# Editing a minibinder against a phosphopantetheine-binding protein

The binder covered a patch of short helices and loops, where exposed hydrophobic side chains lay beside several acidic ones. That surface belonged to a phosphopantetheine-binding protein from Streptomyces syringium, and the binder was a helical miniprotein of 94 residues.

Target sequence: MADSPTDTALSRLLEVLDERFDIPSSSLTPHTSVSTLGLDSLELVELAVIMDIDIDRIPATADITLGELVEGALADHCPSRGSEDTTR

Starting binder: PSKEEIIEEFAEEAAEILEENMKKLLKKGLSPVEINKRLFKLTASLLKEFKEENGVPISKEDLVEFLRLIRENLKEKGVYKPFKEVNKEAYKQQ

Predicted structure:
């Protein structure tokens, strides 16, 4: 029942890491740094593609936590406010 | 050409580019961190070129296949292990 968007995204990330990259999710927390996972540049780009994460949001050093990674994916909202207010 | 052939051709070319650039960066004596940074950016650029420059719609699954084939090509060339070693060394140094 804790199906917040962040919890759902984190669960999916852990599942992808376990199933596609052979990184057991049992030792991972939201504070785990991506850089400790042992992913090479190809694997990191692949992870971003699978998770629909903008690659430009991922530092090349992979010094970003799993929690921060999923927050970046969720921040991919387009504003739907189309009001043409041109006040100065 | 079929979509499979397009993906294969682009992946083979991308793997050659990655190999060539990794060797140049290693010969220059750049740190593993700097090499990894450049290879990550190069990989992202190659993915973008594949997505935009082949004349057919590219799905997420096609992108994943492209990356998989790059990895397989690097393995065939015998350079995937050095590629992973650069990444491993970069993470030890941060």
């Amino acid at each position: 029942m804790a199906d917040s968007p962040t919890d759902t995204a984190l669960s999916r990330l852990l599942e992808v890491l376990d199933e596609r990259f052979d990184i057991p999710s049992s030792s991972l927390t939201p504070h785990t740094s991506v850089s400790t996972l042992g992913l090479d540049s190809l694997e990191l780009v692949e992870l971003a593609v699978i998770m629909d994460i903008d690659i430009d949001r991922i530092p090349a050093t992979a010094d970003i936590t799993l929690g921060e990674l999923v927050e970046g994916a969720l921040a991919d909202h387009c504003p739907s406010r189309g009001s043409e207010d041109t006040t100065r | 050409p079929s979509k499979e052939e397009i993906i294969e051709e682009f992946a083979e070319e991308a793997a050659e580019i990655l190999e060539e650039n990794m060797k140049k960066l290693l010969k220059k004596g750049l740190s593993p961190v700097e090499i990894n940074k450049r290879l990550f950016k190069l990989t992202a650029s190659l993915l973008k070129e594949f997505k935009e420059e082949n004349g057919v719609p590219i799905s997420k699954e096609d992108l994943v296949e492209f990356l998989r084939l790059i990895r397989e090509n690097l393995k065939e060339k015998g350079v995937y292990k050095p590629f992973k070693e650069v990444n491993k060394e970069a993470y030890k140094q941060q």

All structures and binding changes here were computed, and none was measured. Each variant was built from the reference, meaning the best design so far, and compared with it.

## 1. Positions 36 and 84

Editing asparagine 36 to histidine and lysine 84 to arginine left predicted binding about level with the reference, the starting design. In helix 2, position 36 traded a hydrogen bond to target Ser41 for one to the backbone of target Ala60. In helix 4, arginine kept lysine's salt bridges to target Asp40 and Glu43. Neither edit was kept.

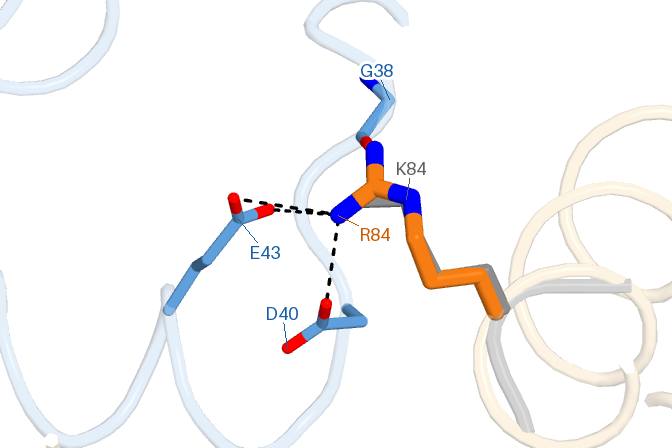
Lysine 84 to arginine by target Gly38, Asp40 and Glu43, with the old side chain gray, the new one orange and target residues blue. In every panel, a dashed line is a polar contact in that particular model; a bond that most other predictions lack is treated as absent in the text.

## 2. Positions 80 and 94

Following tyrosine 80 to leucine and glutamine 94 to methionine, the binder was predicted to bind about as strongly as before. Leucine lost tyrosine's hydrogen bond and packing with target Asp40, while the terminal methionine gave up hydrogen bonds to target Ser35 and Thr61. New packing elsewhere may have compensated. The reference stayed.

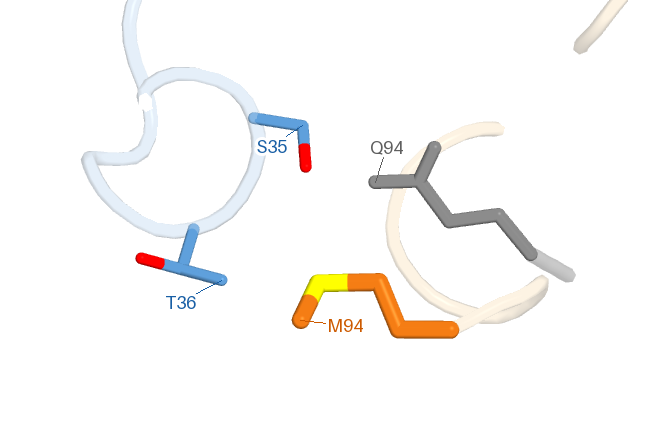
Glutamine 94 to methionine by target Ser35 and Thr36, with the old binder laid onto the new pose.

## 3. Positions 18 and 63

The variant with leucine 18 to phenylalanine and leucine 63 to threonine was modelled as neither stronger nor weaker. Phenylalanine reached from helix 1 onto target Leu42, which leucine had only grazed. In helix 3, the smaller threonine still rested against target Val49. Both edits were dropped.

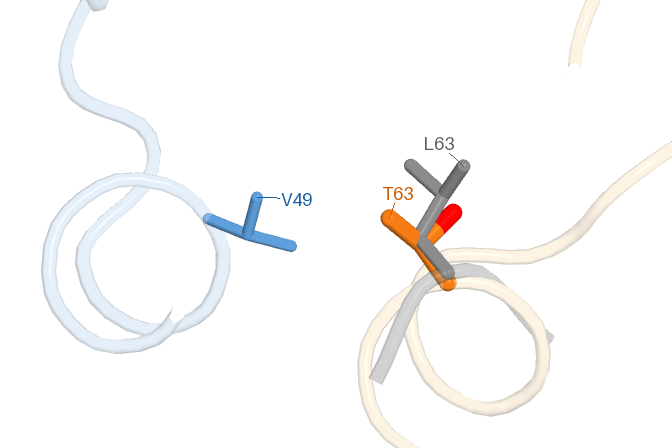
Leucine 63 to threonine beside target Val49.

## 4. Positions 83 and 87

The prediction for phenylalanine 83 to histidine with asparagine 87 to arginine roughly matched the reference. Histidine gave up packing on target Ser41 and Leu42 but hydrogen-bonded to the backbone of target Gly38 and Asp40. The long arginine reached target Phe21 and Ile23 and formed a salt bridge with Glu43. Gains and losses apparently balanced, and the reference stood.

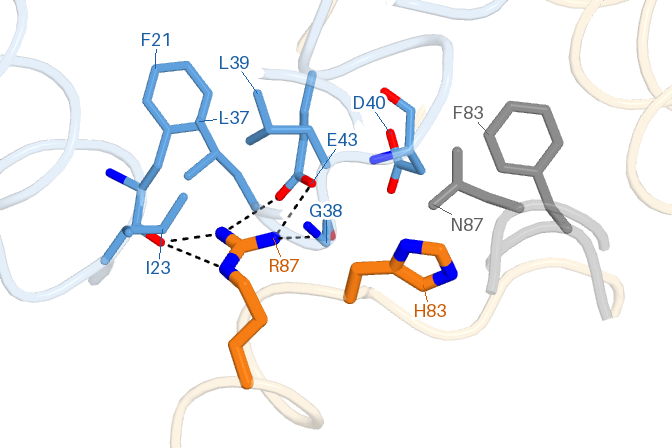
Asparagine 87 to arginine and phenylalanine 83 to histidine near target Phe21, Gly38, Asp40 and Glu43, with the old binder laid onto the new pose.

## 5. Positions 37 and 60

After lysine 37 to arginine and lysine 60 to arginine, expected binding was essentially unchanged. Arg37, in helix 2, still lay against target Ala60. Arg60, in helix 3, lost a hydrogen bond to the backbone of target Ile50 but kept the salt bridge to target Asp52, with the like-charged target Arg12 still close. These charge-preserving edits were not retained.

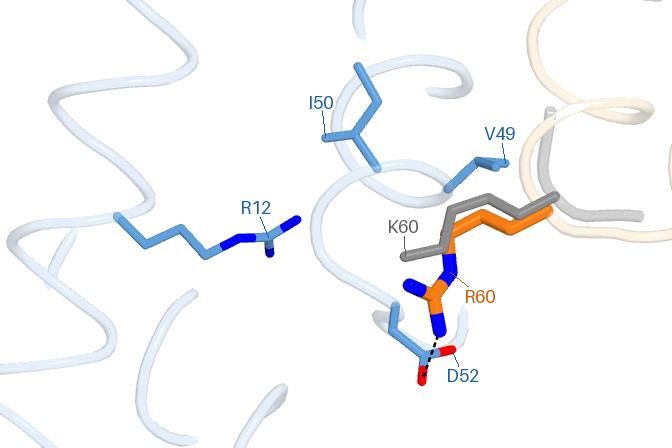
Lysine 60 to arginine among target Arg12, Val49, Ile50 and Asp52.

## 6. Positions 80 and 83

Tyrosine 80 to lysine with phenylalanine 83 to glutamine gave a binder of about equal predicted strength. Neither new side chain held a steady target contact, and the binder's Lys84 lost its salt bridges. New packing on target Ile50, Ala60 and Thr61 may have offset this, though the contacts did not clearly explain such tolerance. The reference remained.

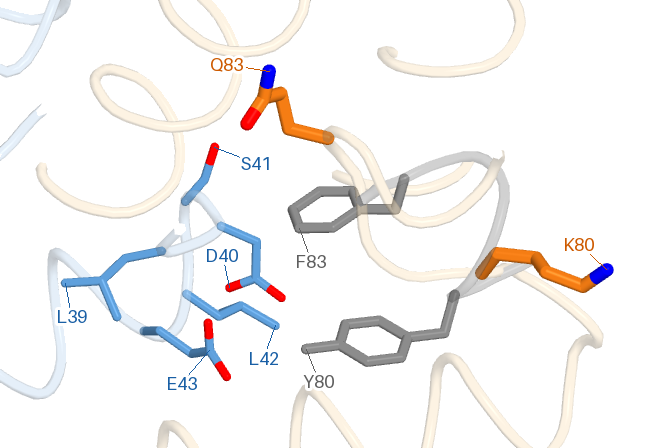
Phenylalanine 83 to glutamine and tyrosine 80 to lysine near target Asp40, Ser41 and Leu42.

## 7. Positions 71 and 82

Arginine 71 to lysine with proline 82 to leucine placed predicted binding above the reference. The helix 3 salt bridge moved from target Glu46 to Glu43, and the binder's Lys84 gained a hydrogen bond to the backbone of target Gly38. Position 82 had no steady target contact either way, but replacing proline may have steadied helix 4. Either edit could have been responsible, and both entered the new reference.

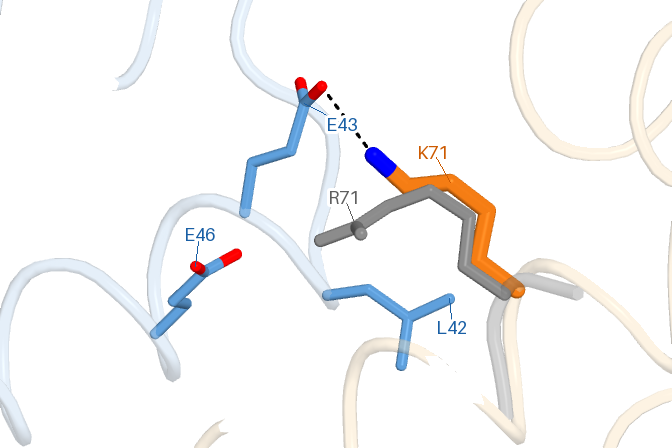
Arginine 71 to lysine near target Leu42, Glu43 and Glu46.

## 8. Positions 84 and 87

Following lysine 84 to arginine and asparagine 87 to lysine, the binder was predicted to bind more weakly. Arg84 kept the salt bridges, but the hydrogen bond to target Gly38 passed to Lys87, and the binder's Tyr91 lost its bond to the backbone of target Leu39. Arginine had been tolerated at each position in other pairings, so this combination may have unsettled the loop contacts. It was discarded.

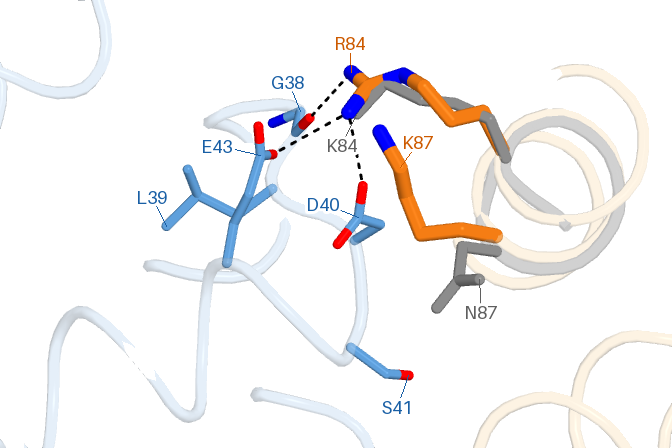
Asparagine 87 to lysine and lysine 84 to arginine by target Gly38, Leu39, Asp40 and Glu43.

## 9. Positions 40 and 83

The variant carrying phenylalanine 40 to methionine and phenylalanine 83 to tyrosine was the weaker predicted binder. From helix 2, Phe40 had covered target Ser41, Leu44, Val45, Ile55, Ile58 and Ala60; the slimmer methionine reached only Ser41 and Ile58. Tyr83 kept its packing and added a hydrogen bond to target Ser41, so lost hydrophobic coverage seemed the likelier cause. The reference was unchanged.

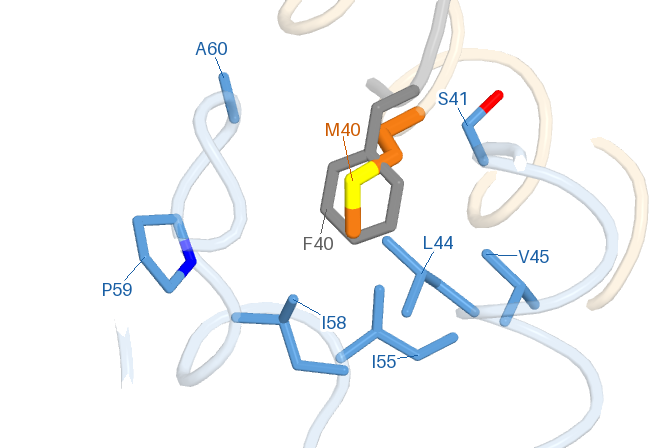
Phenylalanine 40 to methionine among target Ser41, Leu44, Val45, Ile55, Ile58 and Ala60.

## 10. Positions 70 and 86

Modelling put isoleucine 70 to aspartate with valine 86 to isoleucine ahead of the reference. Aspartate, in helix 3, lay against target Leu42 as isoleucine had, an unusual place for a charge. Position 86 stayed off the interface, and the binder's Thr43 gained packing on target Ser41. The contacts offered little explanation, but both edits were carried into the new reference.

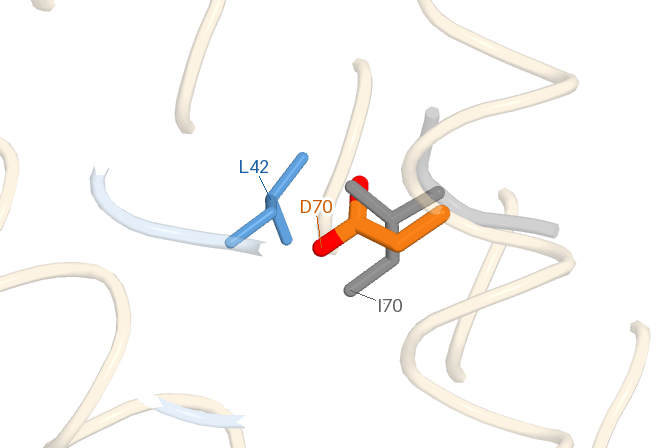
Isoleucine 70 to aspartate beside target Leu42.

## 11. Positions 85 and 88

With glutamate 85 to alanine and lysine 88 to glutamate, computed binding stayed about the same. Neither helix 4 position engaged the target steadily before or after, which probably explained why their charges mattered little. The edits were left behind.

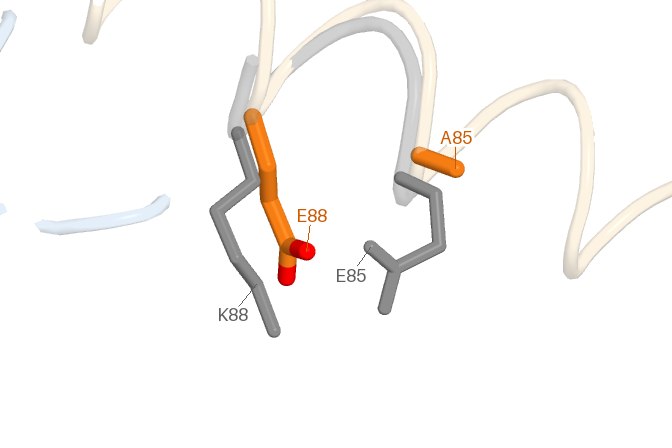
Glutamate 85 to alanine and lysine 88 to glutamate, with no target residue close enough to draw.

## 12. Positions 40 and 83

Phenylalanine 40 to tryptophan with phenylalanine 83 to lysine made a far weaker predicted binder. Tryptophan touched the same target residues as phenylalanine, though its larger ring may have fitted them poorly. Lys83 exchanged packing, including on target Leu42, for a salt bridge to target Asp40 and a hydrogen bond to Ser41. Earlier tolerance at position 83 pointed toward tryptophan without isolating it. Neither edit survived.

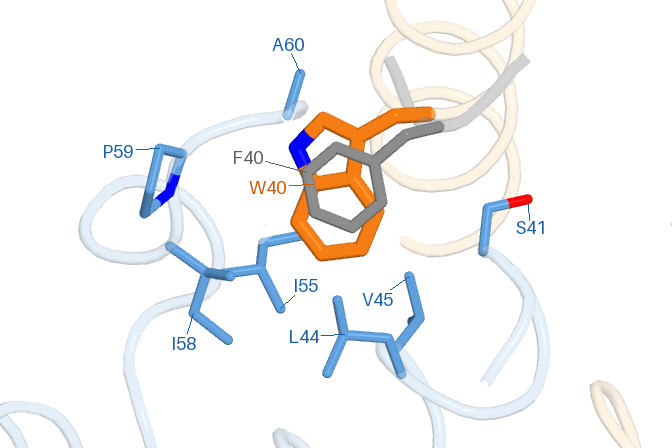
Phenylalanine 40 to tryptophan among target Ser41, Leu44, Val45, Ile55, Ile58 and Ala60.

## 13. Positions 52 and 85

Glutamate 52 to arginine with glutamate 85 to alanine came out about level in predicted binding. Neither position contacted the target steadily. The binder's Lys48 gained a salt bridge to target Asp56 while its Lys37 slipped off target Thr61, perhaps an even trade. The reference held.

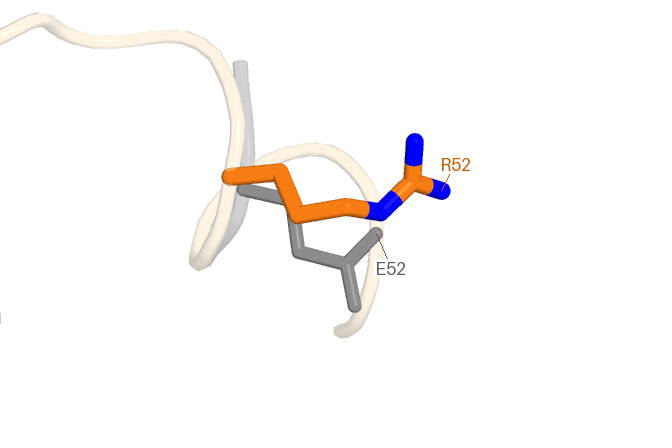
Glutamate 52 to arginine, with no target residue close enough to draw.

## 14. Positions 37 and 60

After lysine 37 to tyrosine and lysine 60 to tyrosine, the binder was expected to bind much more weakly. Tyr37 touched target Ala60 but no longer Thr61. Tyr60 rested on target Val49, losing the salt bridge to target Asp52 and the hydrogen bond to Ile50. Since paired arginines had been tolerated, positive charge plausibly mattered at one or both sites. The lysines stayed.

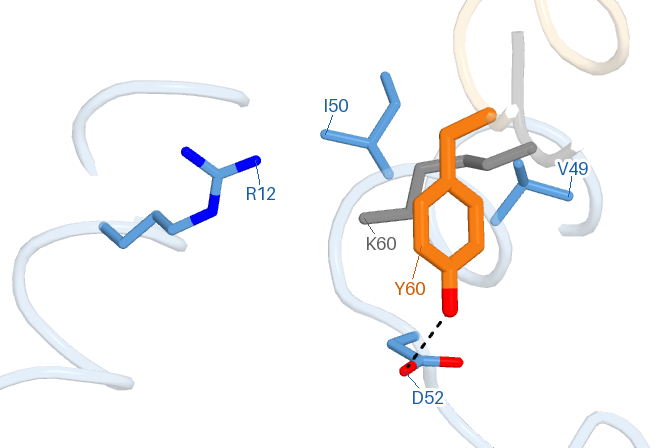
Lysine 60 to tyrosine among target Arg12, Val49, Ile50 and Asp52.

## 15. Positions 37 and 43

The variant with lysine 37 to alanine and threonine 43 to tyrosine was much weaker in the model. Alanine lost target Thr61 and scarcely reached target Ala60. Tyr43, in helix 2, kept target Leu42 and Val45 but lost Ser41, while the binder's Asp70, Lys71 and Tyr80 also lost contacts. The bulky ring may have shifted the interface, although the shortened side chain at 37 could also have contributed. Both edits were dropped.

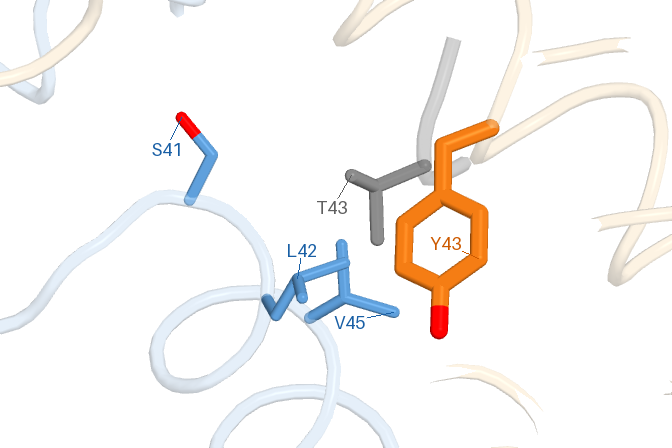
Threonine 43 to tyrosine by target Ser41, Leu42 and Val45.

## 16. Positions 7 and 91

Isoleucine 7 to valine with tyrosine 91 to alanine placed predicted binding below the reference. Position 7, in helix 1, stayed clear of the target. Tyr91 had extended from helix 4 to target Ser35 and Ala62 and hydrogen-bonded to the backbone of target Leu39, whereas alanine only brushed Ser35. That loss was the likelier cause, and the reference was retained.

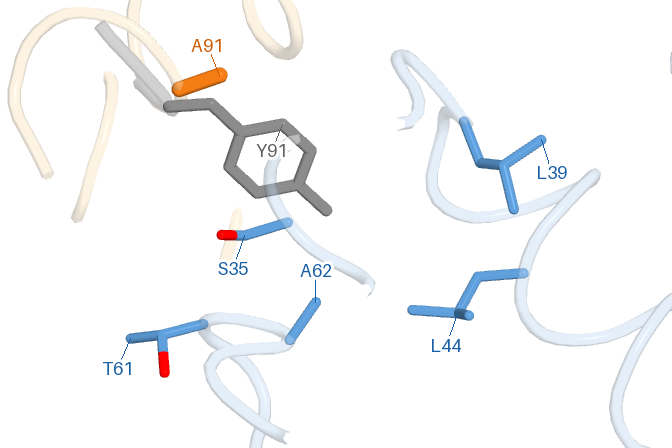
Tyrosine 91 to alanine near target Ser35, Leu39 and Ala62.

## What the predictions favored

The best design was variant 10, combining isoleucine 70 to aspartate, arginine 71 to lysine, proline 82 to leucine and valine 86 to isoleucine. Its predicted binding was far better than the start's, with a confidently modelled interface.

Final binder: PSKEEIIEEFAEEAAEILEENMKKLLKKGLSPVEINKRLFKLTASLLKEFKEENGVPISKEDLVEFLRLDKENLKEKGVYKLFKEINKEAYKQQ

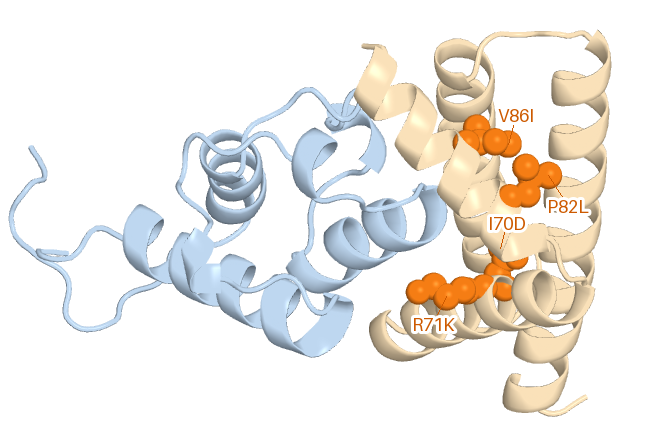
The final complex, with the target pale blue, the binder pale orange and side chains that differ from the start as orange spheres.

With every edit tested in a pair, individual preferences remained inferences. The predictions favored phenylalanine at binder position 40, over the hydrophobic patch around target Leu44, Val45, Ile55 and Ile58, with a compact threonine at 43. They favored long, positive side chains at 37 and 60, the latter facing target Asp52, and lysines at 71 and 84 for the acidic target residues Glu43 and Asp40. Tyrosine suited position 91, where it both packed and bonded to the target backbone.

Binder positions 63, 80, 83 and 94 tolerated some substitution, while the gains came with edits at 70 and 71 paired with helix 4 edits away from the interface. The predictions argued against a slimmer or bulkier residue at 40, a large ring at 43, removing the positive charges at 37 and 60, combining arginine at 84 with lysine at 87, and trimming Tyr91.